Side chains at the interface of a nanobody and an anti-sigma factor antagonist

The target is an anti-sigma factor antagonist from Actinomycetota. Its binding site is a largely hydrophobic patch of helices and adjoining loops, bordered by charged residues.

Target sequence: MQLDVQRYARDTCVVLAVLGELDLAGAPRLRQSVVSETATGIRHLVLDLTAVDFIDSTGLGVVVGALRRLRAHDAELSVVCPEQRIRRVFEMCDLDRVFTLHETVDDAVSARESV

Starting nanobody sequence: EVQLVESGGGLVQPGGSLRLSCAASGFSLDDGRPIHWVRRAPGKGEELVARIFPYGDFTYYADSVKGRFTISADISKNTAYLQMNSLRVEDTAVYYCARGKPVAGSRGAALYLDHWGQGTLVTVSS

Predicted complex (target, then binder):
Amino acid sequence: MQLDVQRYARDTCVVLAVLGELDLAGAPRLRQSVVSETATGIRHLVLDLTAVDFIDSTGLGVVVGALRRLRAHDAELSVVCPEQRIRRVFEMCDLDRVFTLHETVDDAVSARESV
Amino acid sequence: EVQLVESGGGLVQPGGSLRLSCAASGFSLDDGRPIHWVRRAPGKGEELVARIFPYGDFTYYADSVKGRFTISADISKNTAYLQMNSLRVEDTAVYYCARGKPVAGSRGAALYLDHWGQGTLVTVSS
Repeated sequence: MQLDVQRYARDTCVVLAVLGELDLAGAPRLRQSVVSETATGIRHLVLDLTAVDFIDSTGLGVVVGALRRLRAHDAELSVVCPEQRIRRVFEMCDLDRVFTLHETVDDAVSARESV
Repeated sequence: EVQLVESGGGLVQPGGSLRLSCAASGFSLDDGRPIHWVRRAPGKGEELVARIFPYGDFTYYADSVKGRFTISADISKNTAYLQMNSLRVEDTAVYYCARGKPVAGSRGAALYLDHWGQGTLVTVSS
């Protein structure tokens, strides 16, 4: 399996650490993890992309879909993306205006969405 | 099979309005893929006009159309739209709908337009 998702809790947040290639082959694994977490009623999900080494449109679709799903449940999504190469594809798609792209899980867990 | 079919082009006077449609099939707009409107005037290159991620109306507009054009999507109809208001002669072009393919990997980041519609002609003339 080229993509792995490791789940752990931090305070009131659930962190999904994503490892490997976030593409057509890997996207279903992450999508299912997000659906499962949303079903438990969490209020804050952190997607940790630190260990992602490849992402394409399908992978970005899962991240955007996760945001939509969480917003529909009045929950927050934070994204951790320290790797500039991966961060640049969010910027090219103007998604850095949509997601606060955090450097670390600690930053993401302590953050609150400002209006 | 991925297809994008544009419609809604035509002849309009300066100051007028048109709404372009882009009907998608073979994939769902709720898959998070960005949809673009790109235009090509006769004898000129291609200009990115607008882009949308359909999920939250996350949009981009070229400076030349900002404030006059609005891109939108209706996921239930699997269709994207470009509302064009206050049209100018300089907006005359063939307008294409295109699906984006963003990629980041060992060779860096890129955004490709991997599927294109046939185009619809917009002519703005008095």

Residues are numbered sequentially along each chain, not by an antibody scheme. Nothing here has been measured: all structures and effects on binding are a model's predictions. Each variant is built on the best design so far, the template, and compared with it.

The first variant changes arginine 33 to tyrosine in the binder's CDR1, and the predicted effect is positive. Arg33 only grazes target Ser57, whereas the tyrosine ring rests against it. Either the added packing or the removal of a long, charged side chain could be responsible. Tyr33 enters the template.

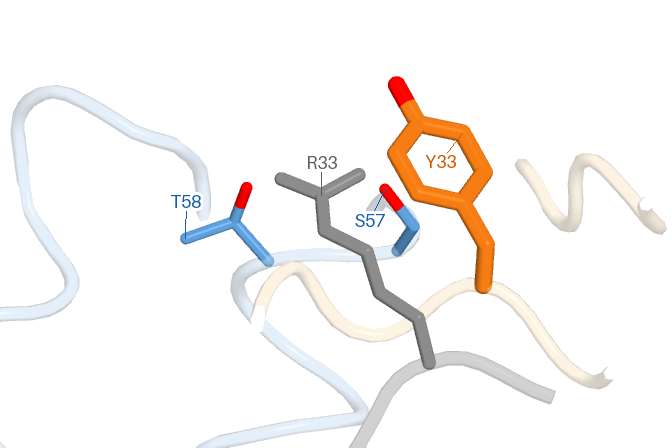
Arginine 33 to tyrosine beside target Ser57 and Thr58, with the old side chain gray, the new one orange and target residues blue. Each close-up shows one of several predicted models, with close polar atoms joined by dashes; the discussion ignores those that don't recur across predictions.

Swapping arginine 51 to methionine in CDR2 lowers predicted affinity. Arg51 forms a salt bridge with target Asp94, while methionine merely brushes target Cys93, and binder Tyr55 also loses its packing against target Arg68. A neutral side chain cannot replace the charge pair, which probably explains the cost. Arg51 stays.

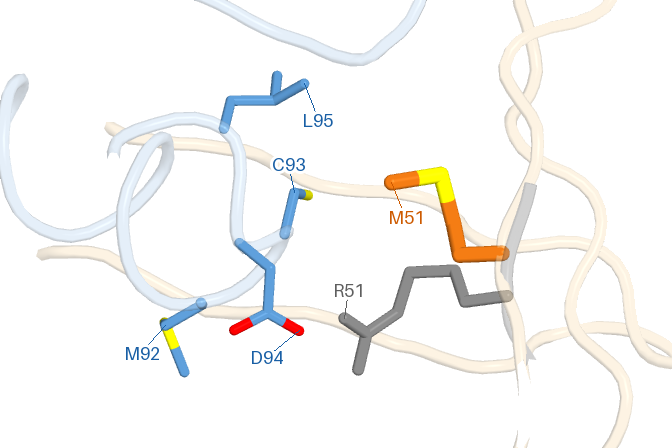
Arginine 51 to methionine, with target Met92, Cys93, Asp94 and Leu95.

Changing tyrosine 33 to proline leaves predicted affinity about the same. Proline makes no lasting contact with the target, and binder Phe53 loses its packing on target Val64. Since proline does about as well without touching target Ser57, the earlier gain may owe more to removing arginine than to adding a ring. The template keeps Tyr33.

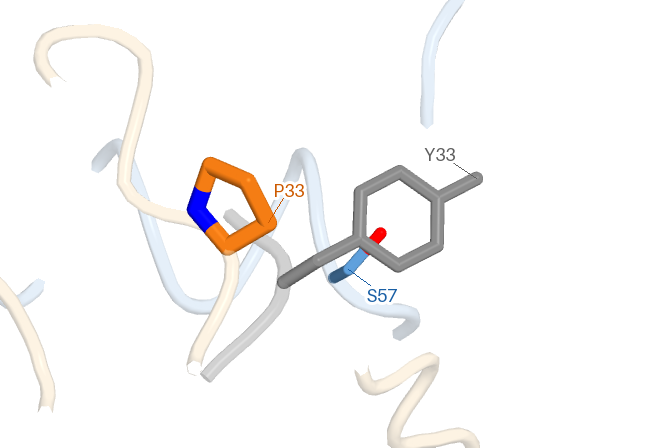
Tyrosine 33 to proline near target Ser57.

In CDR2, tyrosine 55 to phenylalanine is roughly neutral in the calculation. The ring's packing shifts from target Arg68 to Val64 and Gly65 on the same helix, while the backbone hydrogen bond to Arg68 persists. The hydroxyl therefore seems dispensable, but removing it brings no clear benefit, and Tyr55 remains.

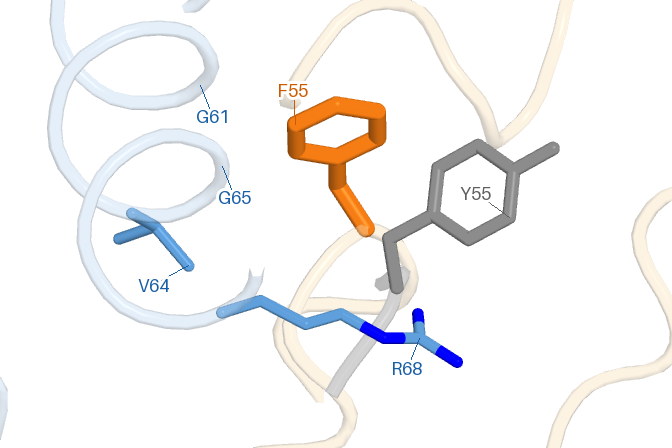
Tyrosine 55 to phenylalanine, with target Gly61, Val64, Gly65 and Arg68.

The next variant combines tyrosine 55 to aspartate with alanine 104 to valine in CDR3. The predicted effect is strongly negative. In the template, Tyr55 lies against target Arg68, and Ala104 makes a backbone-to-backbone hydrogen bond with target Ile55 while nestling against Ile86 and Val89. The variant has no reliably modelled complex, and this pair alone cannot show which swap is responsible. Neither is kept.

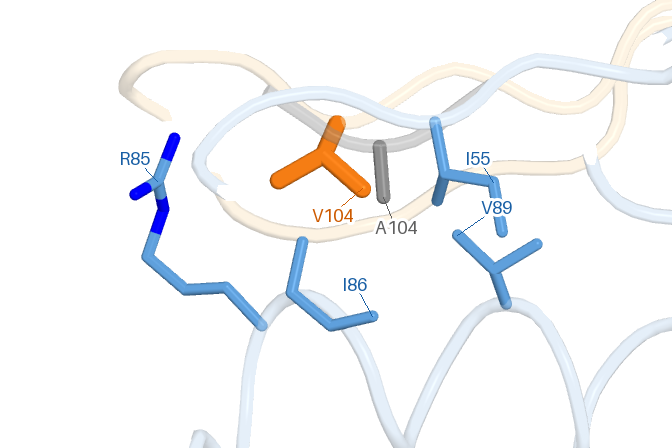
Alanine 104 to valine among target Ile55, Arg85, Ile86 and Val89.

Alanine 110 to glycine, in CDR3, is disfavored by the calculation. Alanine lightly touches target Val89 and Met92, and glycine only Met92, but larger changes occur along the loop. Binder Pro102 and Ala104 lose packing on target Leu60 and Ile86 respectively, and binder Gly105 loses its hydrogen bond to target Arg85. New hydrogen bonds from binder Ser106 to target Asp53 and a salt bridge from binder Arg107 to target Glu21 do not compensate. Glycine's flexibility may let the loop settle into a less suitable shape, and Ala110 is retained.

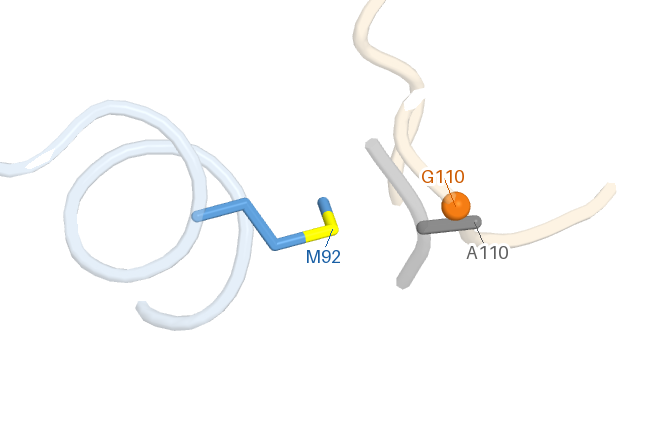
Alanine 110 to glycine beside target Met92.

With alanine 110 to proline, predicted affinity is far lower. The model can no longer place the binder with confidence, so there are no new contacts to interpret. Proline restricts the backbone and removes its amide hydrogen. Together with the glycine result, this suggests that alanine, which stays, supports a particular loop shape despite hardly touching the target.

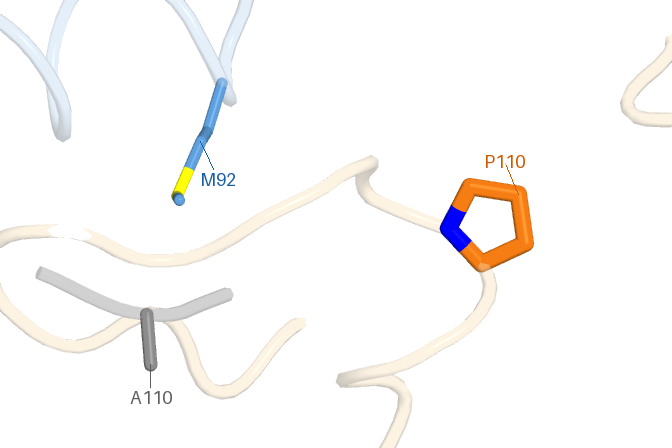
Alanine 110 to proline, overlaid on the template's pose near target Met92.

Alanine 104 to valine, now on its own, is strongly disfavored by the calculation. Again no dependable complex emerges. Valine branches right beside the backbone and probably cannot fit against target Ile86 and Val89 while preserving the hydrogen bond to target Ile55. This swap suffices to explain the earlier double variant, leaving the effect of aspartate at binder position 55 unknown. The template is unchanged.

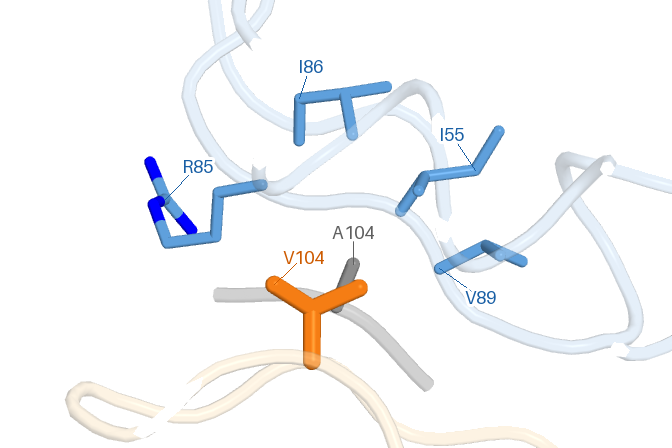
Alanine 104 to valine, with target Ile55, Arg85, Ile86 and Val89.

Back in CDR2, glycine 56 to phenylalanine has a negative predicted effect. Glycine only skims target Arg68, while the ring reaches target Val64, Leu67 and Val98. These added hydrophobic contacts do not explain the decline, though fitting so large a group may strain the loop. The swap is dropped.

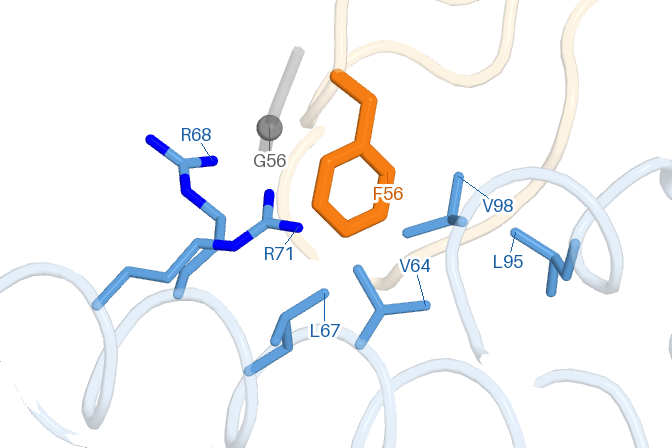
Glycine 56 to phenylalanine, with target residues including Val64, Leu67, Arg68 and Val98.

Predicted affinity is lower when CDR3 takes the swap glycine 108 to glutamate. Both residues make only glancing contact with target Arg85, so the new negative charge gains no salt bridge. The contacts leave the loss unexplained, although the loop may need glycine's backbone freedom here. Gly108 stays.

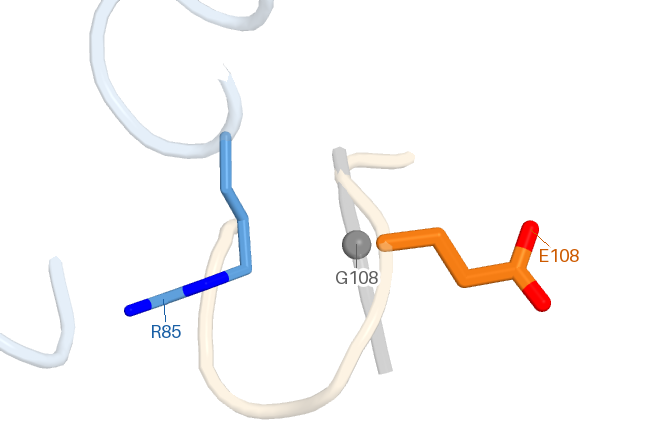
Glycine 108 to glutamate near target Arg85.

Leucine 111 to phenylalanine, also in CDR3, has a large negative predicted effect. Leucine sits against target Met92, whereas the variant yields no trustworthy placement. Both side chains are hydrophobic, so the likely difficulty is the size and rigid shape of the ring. Leu111 is kept.

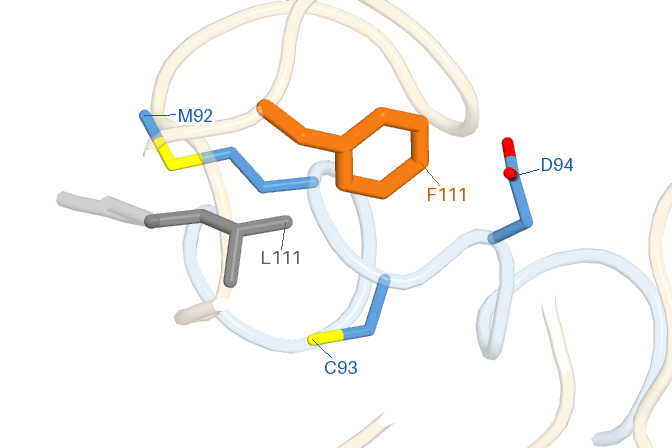
Leucine 111 to phenylalanine, overlaid on the template's pose beside target Met92, Cys93 and Asp94.

Another variant pairs phenylalanine 58 to isoleucine in CDR2 with glycine 105 to serine in CDR3, and predicted affinity is far higher. Phe58 contacts target Val64, Leu67 and Val98, while isoleucine keeps Val98 and exchanges the others for Asp94 and Leu95. Binder Ser105 preserves the backbone hydrogen bond to target Arg85 and adds packing against target Phe54. A closer fit in either loop could account for the gain, and the credit cannot be divided. Both swaps join the template.

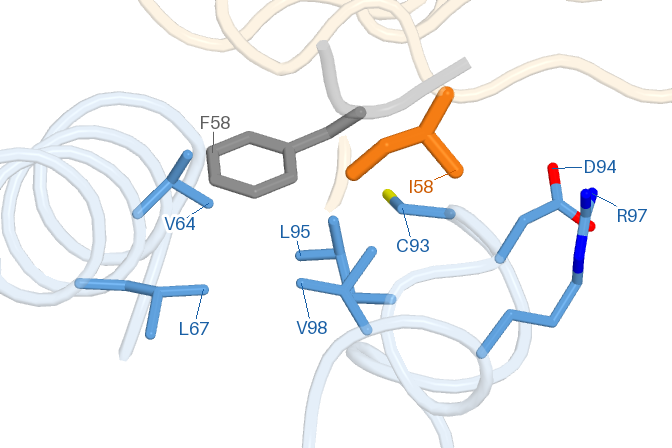
Phenylalanine 58 to isoleucine, with target residues including Val64, Leu67, Asp94, Leu95 and Val98.

Tyrosine 55 to leucine is favored by the calculation. In the current template, tyrosine lies along target Gly61, Val64, Gly65 and Arg68. Leucine keeps all of these but Gly65, along with the backbone hydrogen bond to Arg68. No new contact explains the gain, but a compact aliphatic group may sit more comfortably on this helix than either aromatic ring. Leu55 is carried forward.

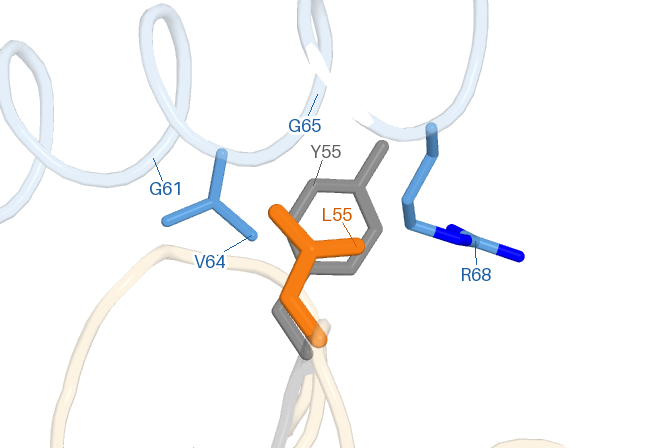
Tyrosine 55 to leucine along target Gly61, Val64, Gly65 and Arg68.

Changing alanine 104 to isoleucine sharply lowers predicted affinity. Alanine still bonds to the backbone of target Ile55 and touches Ile86 and Val89, but with isoleucine the model finds no convincing arrangement. As with valine, crowding is the likely cause, and Ala104 remains.

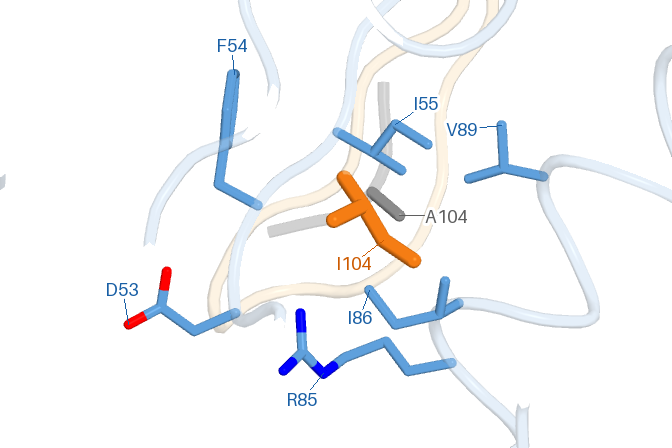
Alanine 104 to isoleucine, with target residues including Phe54, Ile55, Ile86 and Val89.

For alanine 104 to arginine, the predicted effect is strongly negative. The binder's position on the target becomes uncertain. Arginine would bring both bulk and positive charge to a small hydrophobic space near target Arg85, and either could interfere. The swap is not adopted.

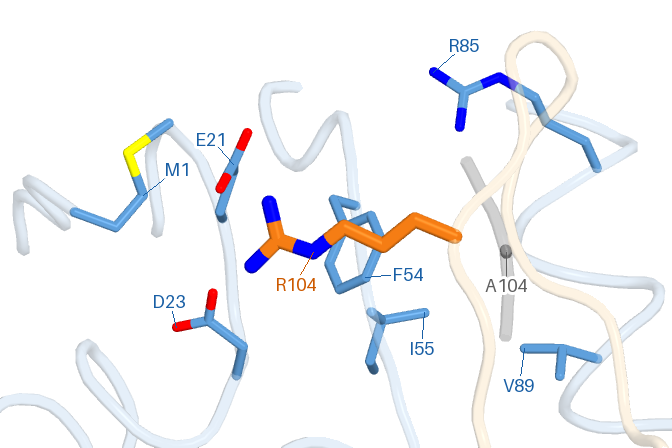
Alanine 104 to arginine, overlaid on the template's pose near target Phe54, Ile55, Arg85 and Val89.

Swapping glycine 56 to alanine raises predicted affinity. In this template glycine scarcely reaches target Val64, whereas the added methyl group packs against it, and binder Ile58 gains contact with target Arg97. Given the phenylalanine result on an earlier template, this position seems to suit a small addition better than a large one. Ala56 becomes part of the template.

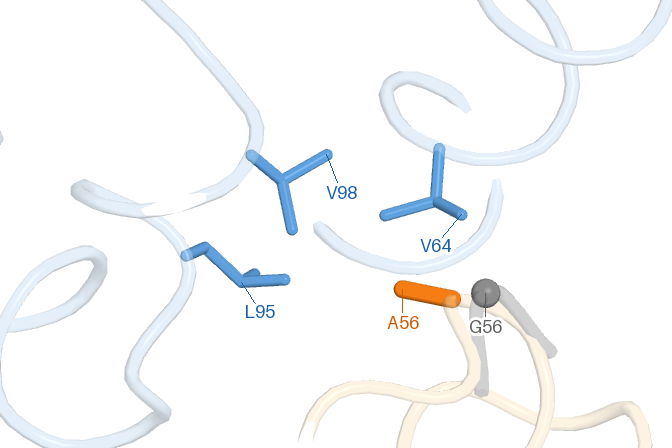
Glycine 56 to alanine beside target Val64, Leu95 and Val98.

Alanine 104 to tryptophan is heavily disfavored by the calculation. Tryptophan keeps the hydrogen bond to target Ile55 and extends its packing beyond target Ile86 and Val89 to Ile55, Leu60 and Phe90. However, binder Ala56 loses target Val64, binder Ala109 loses target Met92, and binder Ser105 no longer bonds to target Arg85. The bulky ring appears to be accommodated at the expense of the wider interface, and alanine stays.

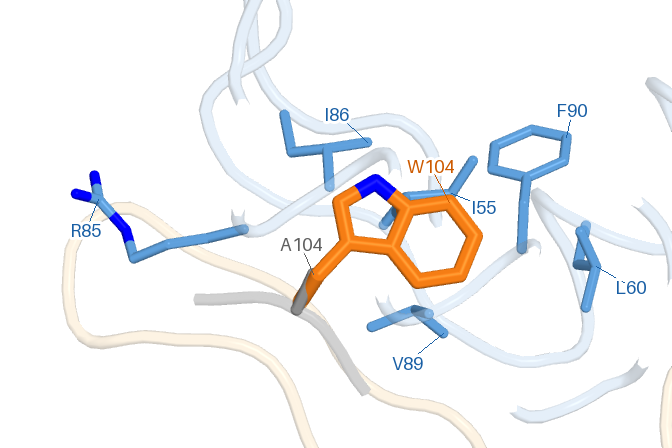
Alanine 104 to tryptophan among target Ile55, Leu60, Arg85, Ile86, Val89 and Phe90.

The best design of the series carries Tyr33, Leu55, Ala56, Ile58 and Ser105. Its predicted affinity is far higher than that of the start, and its interface is modelled with confidence.

Final sequence: EVQLVESGGGLVQPGGSLRLSCAASGFSLDDGYPIHWVRRAPGKGEELVARIFPLADITYYADSVKGRFTISADISKNTAYLQMNSLRVEDTAVYYCARGKPVASSRGAALYLDHWGQGTLVTVSS

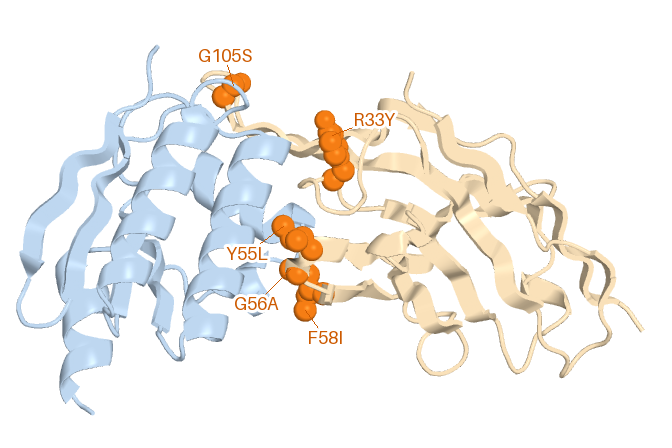
The whole final complex, with the target pale blue, the binder pale orange and side chains that differ from the start as orange spheres.

The predictions favor a binder whose CDR3 pairs backbone to backbone with the target, Pro102 with target Ser57 and Ala104 with target Ile55. Position 104 should stay small, since every larger residue tried fares far worse. Nearby, binder Val103 and Ser105 cover target Phe54, with Ser105 also bonding to target Arg85, and binder Ala109 and Leu111 meet target Met92. Binder Gly108 and Ala110 are best left alone, probably because they shape the loop.

In CDR2, the calculation favors arginine at 51 opposite target Asp94, with Phe53 resting on the patch around target Leu60, Val64 and Leu95. Around these it prefers modest aliphatic side chains: leucine at 55, alanine at 56 and isoleucine at 58, the last tested only together with Ser105. In CDR1, tyrosine or proline serves at 33, where arginine does less well. The changes to avoid are removing the salt bridge at 51, adding bulk at 104, placing a large ring at 56 or 111, and loosening or stiffening CDR3 at 110. At this site, the predictions reward side chains that fit the available space over those that simply touch more of the target.